A tryptophan in a loop just past a helix offers its broad ring to the binder at this site on a bacterial MbtH family protein. The binder is a nanobody, and each chain is numbered sequentially, without an antibody numbering scheme. None of these designs has been made or assayed, so structures and outcomes alike are predictions.

Target: MEQATYIVVKNHEEQYSIWDTAQPVPAGWAEQDCRGSKEQCLAYIRQHWTDMRPASLRAASLRAAMAE

Starting nanobody: QVQLQESGGGLVQAGGSLRLSCAASGGTFDDYAFAWFRQAPGKAREFAAGILDEGGNTDYEDSVKGRFTISRDNAKNTMYLQMNSLKPEDTAVYYCAAFPLVLKPGYDPYSGFKYWGKGTQVTVSS

The two are predicted to dock like this:
Amino acid sequence: MEQATYIVVKNHEEQYSIWDTAQPVPAGWAEQDCRGSKEQCLAYIRQHWTDMRPASLRAASLRAAMAE
Amino acid sequence: QVQLQESGGGLVQAGGSLRLSCAASGGTFDDYAFAWFRQAPGKAREFAAGILDEGGNTDYEDSVKGRFTISRDNAKNTMYLQMNSLKPEDTAVYYCAAFPLVLKPGYDPYSGFKYWGKGTQVTVSS
């Protein structure tokens, strides 16, 4: 059985990256349900990261628009 | 460490077009997602457009949707922003930014887009 080489991780800004499974996931990132090749992890990211606005800026823009 | 350099800004009449370029060096271009942000005087920086990878998603702020087009040419290590039907409210400094799709040890996990250009001024006159 092949071992997964990479995992998908997500930060507090709802941004995604690929992490090497040989090392502990860094603080501030949470493992997502995807392990595999770099290409498999990129496919997962394409499917899930569709709003590329940083979450903090998304919230600030909405509050500013609503205050108008 | 990737370094980014914007070009193509300038003065243009309302209704006109500009194309911004963002040249990347010092890294593997394919390992980054890219975005354009802009900041008008006295206002907070805002997201304008983003592109995940060459075969991946694009995303646009509502105020530019249908007028701006983000693209990337991985062979030239360059990202572009085509800006059509420009309005005076598009006046801002435009920044290109890069986000690493592949994390490396020691990376700051709370940074958004980590790498930034110095910005290029776009001024749209009425």

That tryptophan is target Trp49, met by binder Leu52 of CDR2 and Phe99 of CDR3. CDR3 also runs along the target strand from Gln15 to Trp19, while framework Phe37 and Phe47 cover the target loop around Met52 to Pro54. The starting design is the first incumbent, the best so far against which a mutant is judged.

Mutating Phe99 to His in CDR3 increases predicted affinity. Phenylalanine lies against target Gln15, Tyr16, Trp29 and Trp49. Histidine keeps Gln15 and Trp49 and hydrogen-bonds to Ser17 and the Tyr16 backbone, suggesting that a polar ring suits this partly polar spot. Binder Val102 also reaches target Ile18, while binder Pro109 loses a backbone bond to Trp29. This mutant becomes the incumbent.

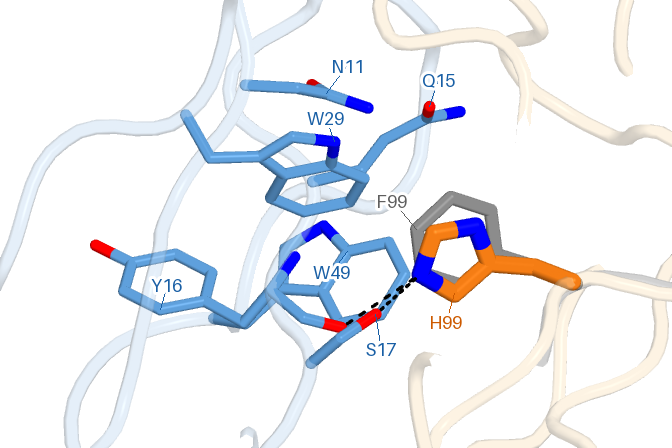
Phe99 to His, with the old side chain gray, the new one orange, and target residues including Tyr16, Ser17 and Trp49 blue. The close-ups each come from a single predicted structure, whose polar contacts are dashed; the text goes by what most predictions agree on, which may be fewer bonds.

Gly50 to Leu in CDR2 scores far below the incumbent. Leucine presses on target Met52, which glycine only grazes, but binder Asn57 loses its hydrogen bond to the target Arg46 backbone. The added bulk may displace CDR2.

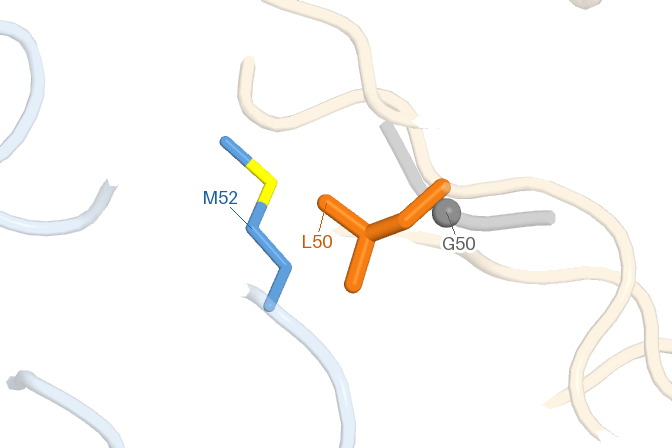
Gly50 to Leu beside target Met52.

Pairing Gly50 to Leu with Ile51 to Val in CDR2 is computed to be unfavorable. Leucine again meets target Met52, but binder Phe47 loses that contact, and position 51 gives up its faint one. The penalty is smaller than for leucine alone, so valine may ease some crowding.

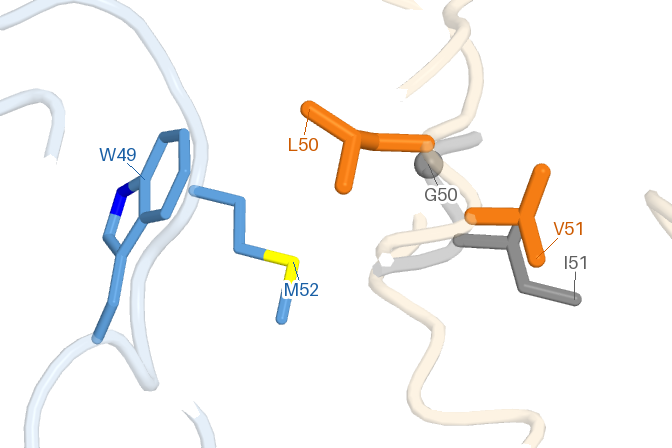
Gly50 to Leu and Ile51 to Val near target Trp49 and Met52.

With Pro109 to His in CDR3, predicted affinity is about unchanged. Proline rests on target Ala27 and Gly28, whereas histidine only brushes Ala27 and Trp29. New contacts from binder Leu103, Asp108 and Tyr110 to the same target loop may compensate. Proline stays.

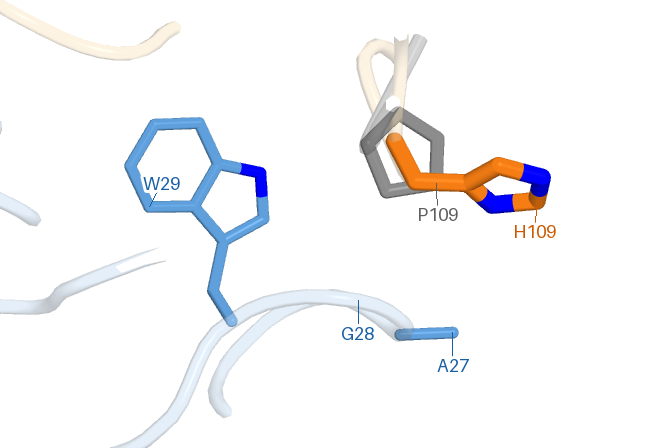
Pro109 to His by target Ala27, Gly28 and Trp29.

His99 to Gln sharply decreases predicted affinity. Glutamine retains target Trp49 and the bond to the Tyr16 backbone, but loses the Ser17 bond and the Gln15 contact. A flexible amide seems a poor substitute for a ring that holds its polar atoms in place.

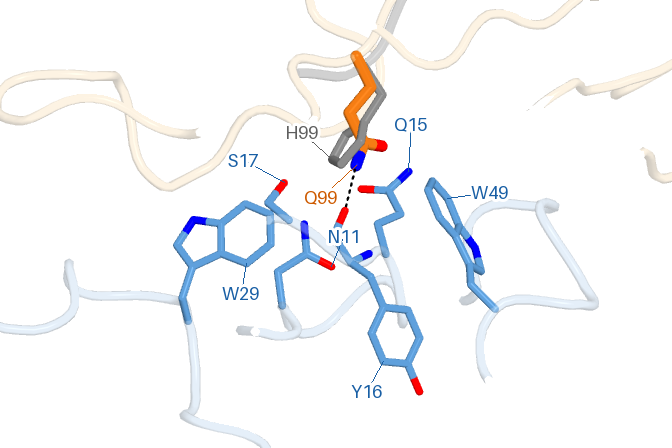
His99 to Gln among target Gln15, Tyr16, Ser17 and Trp49.

Asn57 to Gln in CDR2 scores about level with the incumbent and is not kept. Both amides lie against target Arg46, but only asparagine hydrogen-bonds to its backbone. That bond appears to matter little, so its loss probably does not explain the Gly50 to Leu result.

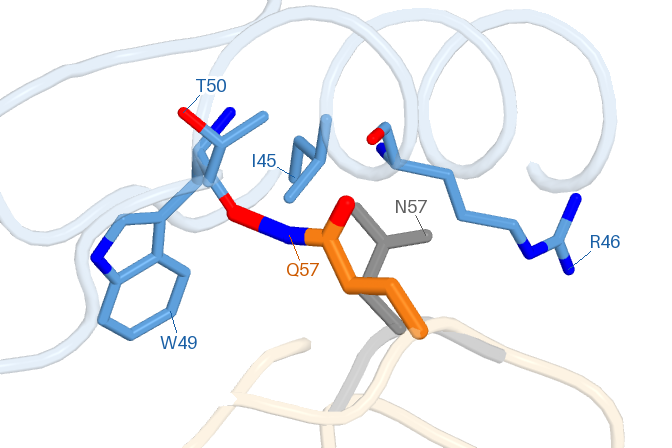
Asn57 to Gln near target Ile45, Arg46 and Trp49.

Together, Leu52 to Ile in CDR2 and Phe113 to Tyr in CDR3 score above the incumbent. Isoleucine keeps target Ile45, Arg46 and Trp49 and adds Met52. Where phenylalanine makes only glancing contacts, tyrosine sits on target Pro54 and bonds to the Met52 backbone, presumably through its hydroxyl. Binder Ala33 also gains Trp49. Either mutation could be responsible, and both enter the new incumbent.

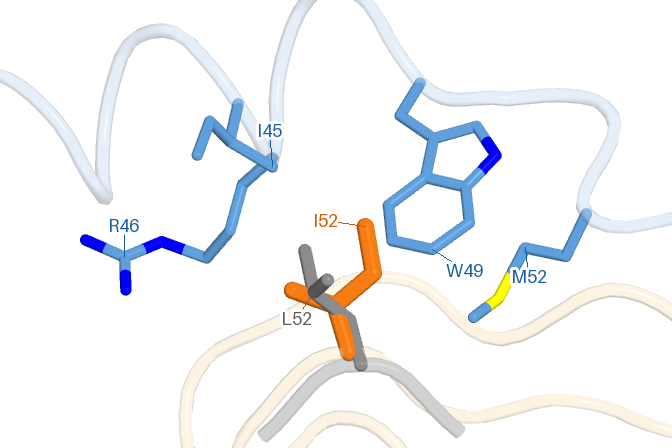
Leu52 to Ile with target Ile45, Arg46, Trp49 and Met52.

Pro109 to Thr is computed to be roughly neutral. Proline now rests on target Gly28 and Trp29, while threonine merely skims Ala27 and Gly28. A new bond from the binder Gly112 backbone to target Gln15 may offset the looser fit. The incumbent stands.

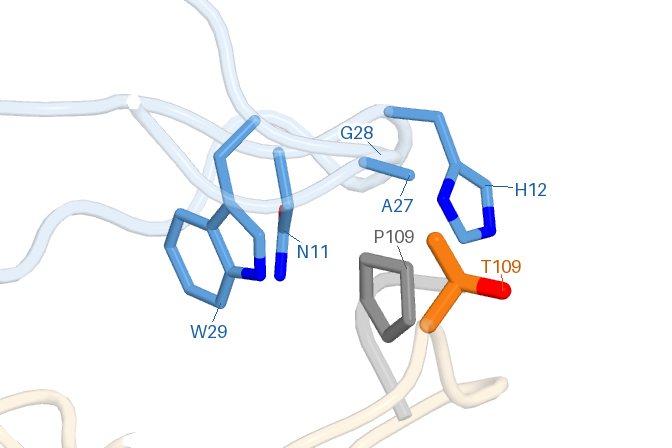
Pro109 to Thr near target Ala27, Gly28 and Trp29.

Changing Pro105 to Leu in CDR3 leaves predicted affinity much the same. Either nonpolar side chain lies on target Trp19, and the larger one finds no further partner. Proline is retained.

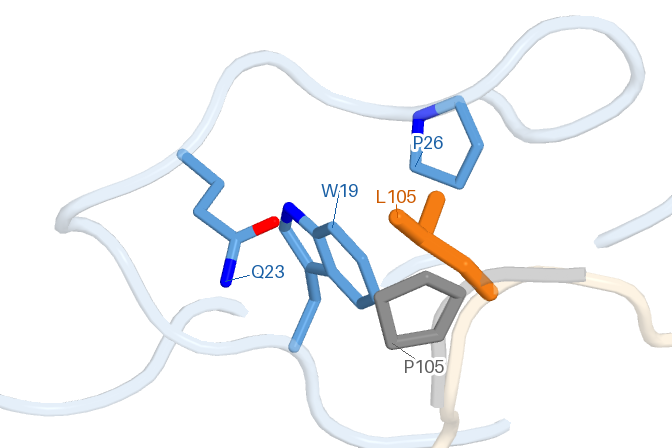
Pro105 to Leu with target Trp19, Gln23 and Pro26.

The mutant carrying Asp59 to Lys in CDR2 and Leu103 to Trp in CDR3 scores far below the incumbent. Lysine removes a like-charge pairing with target Asp51, but forfeits aspartate's hydrogen bond to the Met52 backbone. Tryptophan keeps leucine's contacts with target Ile18, Trp19 and Trp29 and adds Ser17. The lost bond or the bulky ring could be at fault, and this pair cannot separate them.

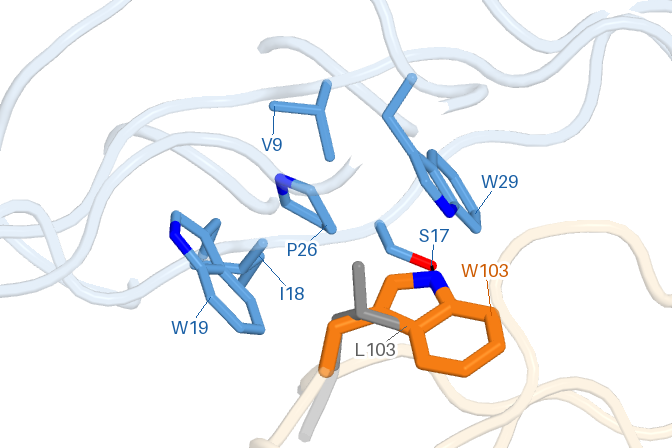
Leu103 to Trp among target Ser17, Ile18, Trp19 and Trp29.

Leu101 to Pro with Tyr113 to Leu, both in CDR3, is computed to be strongly unfavorable. The complex cannot be modelled reliably, so the new contacts are unknown. In the incumbent, Leu101 touches target Leu42 and pairs backbone to backbone with Ile18. Proline lacks an amide hydrogen and could disrupt that pairing, while leucine at 113 has no hydroxyl to offer target Met52.

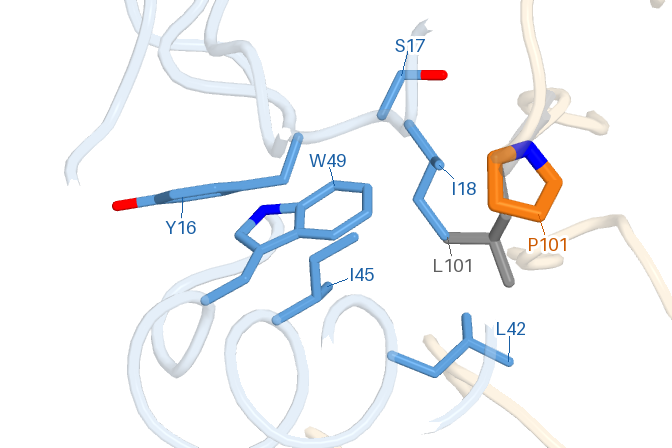
Leu101 to Pro, with target Ser17, Ile18 and Leu42.

Lys104 to Arg in CDR3 makes little difference to predicted affinity and is set aside. Both cationic side chains have only marginal contact with target Trp19, so the interface hardly registers the swap.

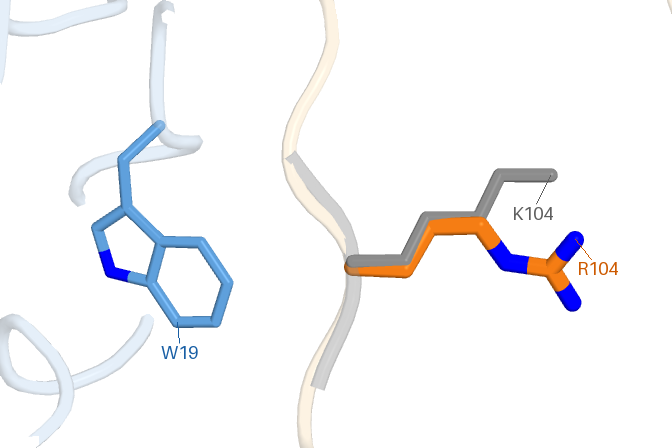
Lys104 to Arg beside target Trp19.

Asp53 to Glu in CDR2 scores on a par with the incumbent. Each acid lies against target Arg46 and forms a salt bridge with it, and the flexible arginine probably accommodates either length. Aspartate remains.

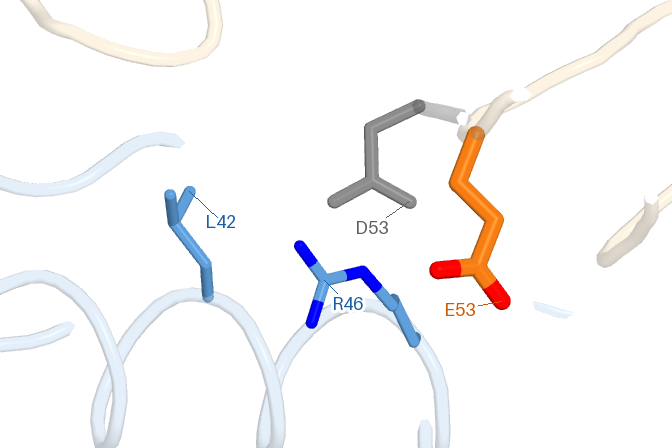
Asp53 to Glu with target Leu42 and Arg46.

On mutating Leu103 to Val, predicted affinity decreases. Valine preserves the backbone bond to target Ile18, still touches Trp19 and Trp29, and adds Ser17, so the contacts do not explain the loss. Leucine's longer reach may simply fit the two tryptophans more snugly.

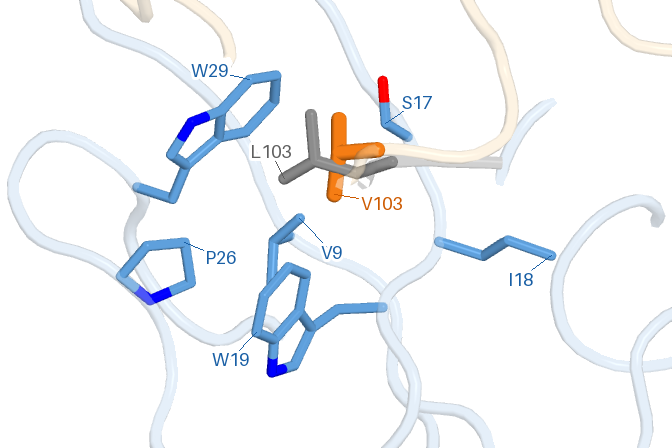
Leu103 to Val among target Ser17, Ile18, Trp19 and Trp29.

Gly112 to Arg plus Tyr113 to Ile in CDR3 scores below the incumbent. Arginine settles against target Glu13, which glycine scarcely reaches, but forms no salt bridge. Isoleucine makes no stable target contact, giving up Pro54 and the Met52 backbone bond. That loss is a plausible cause, though arginine may contribute.

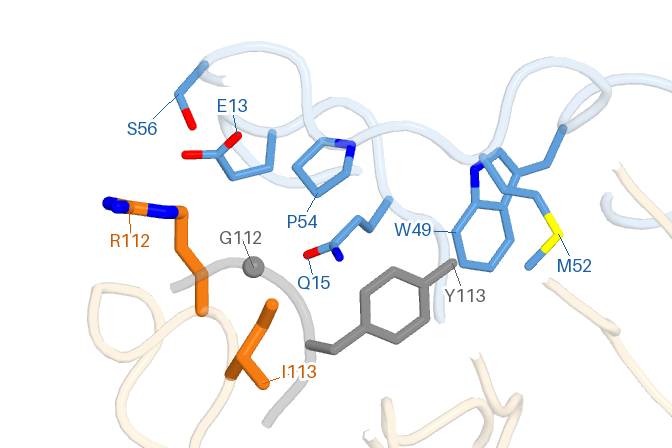
Gly112 to Arg and Tyr113 to Ile near target Glu13, Met52 and Pro54.

Tyr113 to Val on its own is computed to be unfavorable. Valine only grazes target Gln15 and Pro54 and makes no bond to Met52. This isolates position 113 and suggests that tyrosine's reach, its hydroxyl or both are useful.

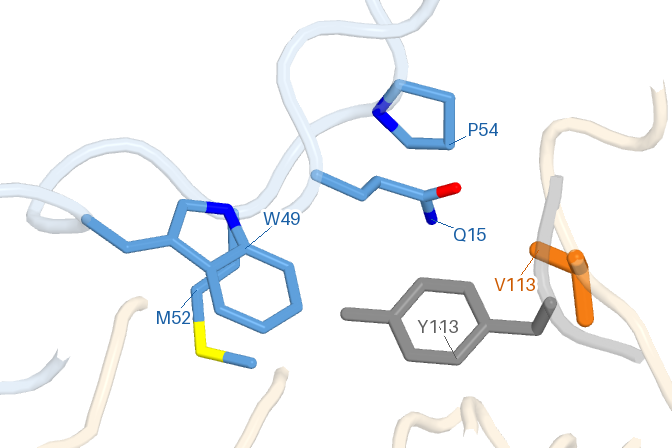
Tyr113 to Val with target Gln15, Met52 and Pro54.

Ser111 to Gly in CDR3 increases predicted affinity. Serine has only faint contact with target Asn11 and Gln15, whereas the glycine backbone hydrogen-bonds to Glu13, and binder Tyr107 comes to rest on target Trp29. Glycine permits backbone angles that other residues resist, which may let the loop settle closer. This mutant takes over as incumbent.

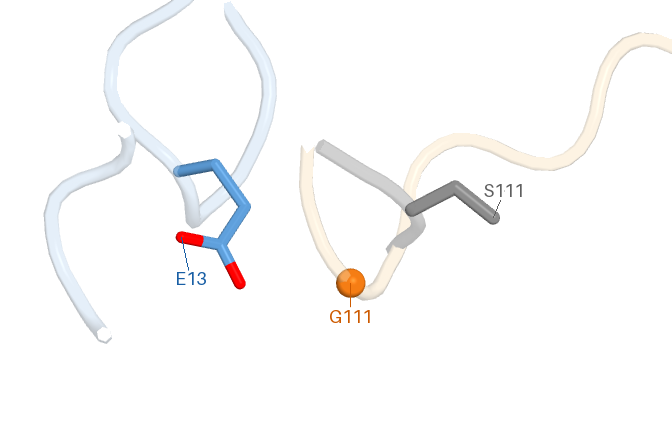
Ser111 to Gly beside target Glu13.

His99 to Tyr scores far below that incumbent. Tyrosine keeps histidine's partners, including the bonds to target Tyr16 and Ser17, and also leans on Tyr16. Elsewhere, however, binder Ala33 leaves target Trp49, Tyr107 leaves target Trp29, and Pro109 loses a backbone bond to target Asn11. The larger ring may wedge the surfaces apart.

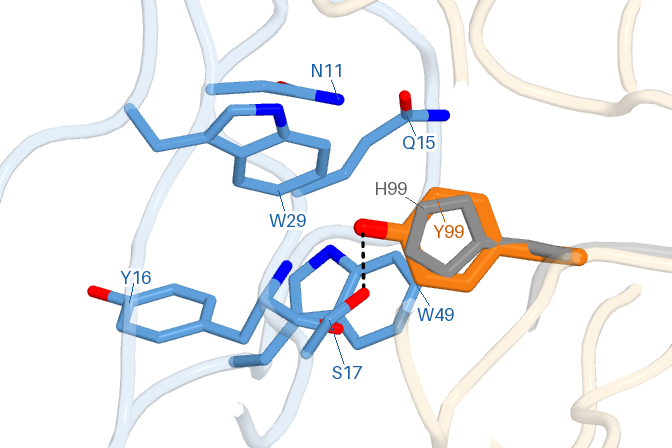
His99 to Tyr among target Gln15, Tyr16, Ser17 and Trp49.

His99 to Gln, now on the current incumbent, causes a large decrease in predicted affinity. Glutamine holds only target Gln15, losing Trp49 and the bonds to Tyr16 and Ser17. Binder Pro109 and Gly111 lose their backbone bonds to the target too, and a new salt bridge from binder Glu61 to target Arg53 does not compensate.

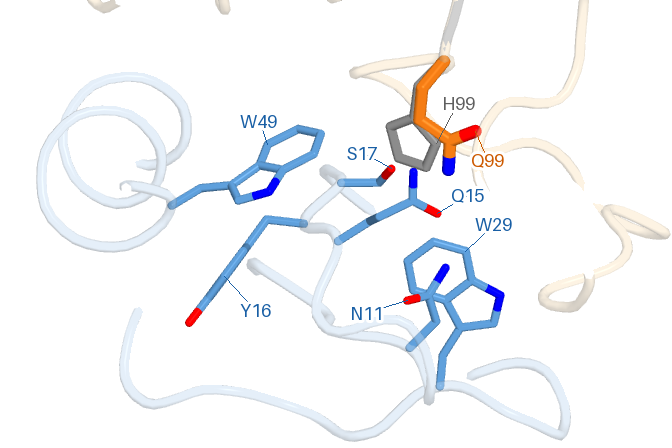
His99 to Gln with target Asn11, Gln15, Tyr16, Ser17 and Trp49.

The best design overall carries Leu52 to Ile, Phe99 to His, Ser111 to Gly and Phe113 to Tyr. It scores far above the start, and its interface is predicted with confidence.

Final nanobody: QVQLQESGGGLVQAGGSLRLSCAASGGTFDDYAFAWFRQAPGKAREFAAGIIDEGGNTDYEDSVKGRFTISRDNAKNTMYLQMNSLKPEDTAVYYCAAHPLVLKPGYDPYGGYKYWGKGTQVTVSS

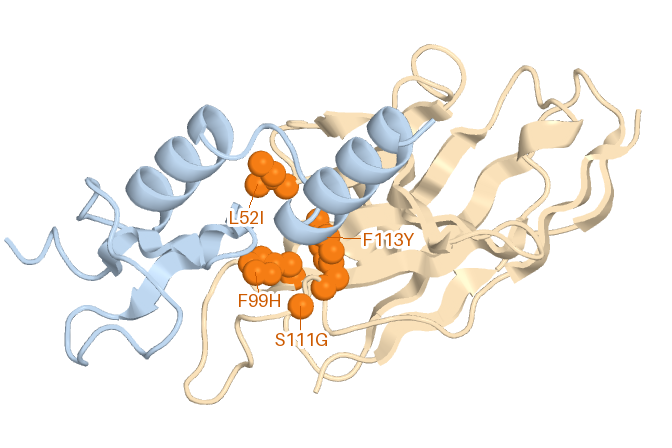
The final complex, with the target pale blue, the binder pale orange, and side chains that differ from the start as orange spheres.

The predictions favor a compact polar ring at binder position 99, where histidine touches target Trp49 and bonds to Tyr16 and Ser17. Phenylalanine does less well, and glutamine and tyrosine far less. They favor a CDR3 backbone that pairs with target Ile18 through positions 101 and 103, with leucine at 103 against Trp19 and Trp29. Further along, they prefer glycine at 111, and tyrosine at 113 reaching target Met52 and Pro54.

In CDR2, the favored design has a branched hydrophobic residue at 52, either acid at 53 for target Arg46, and glycine at 50. Binder positions 57, 104, 105 and 109 tolerate the mutations tried without gain. The predictions argue against leucine at 50, valine at 103 and aliphatic replacements at 113. Lysine at 59, proline at 101, tryptophan at 103 and arginine at 112 are suspect, though each appears only in a double mutant. Throughout, an added contact is no promise of higher predicted affinity, especially when neighboring contacts are lost.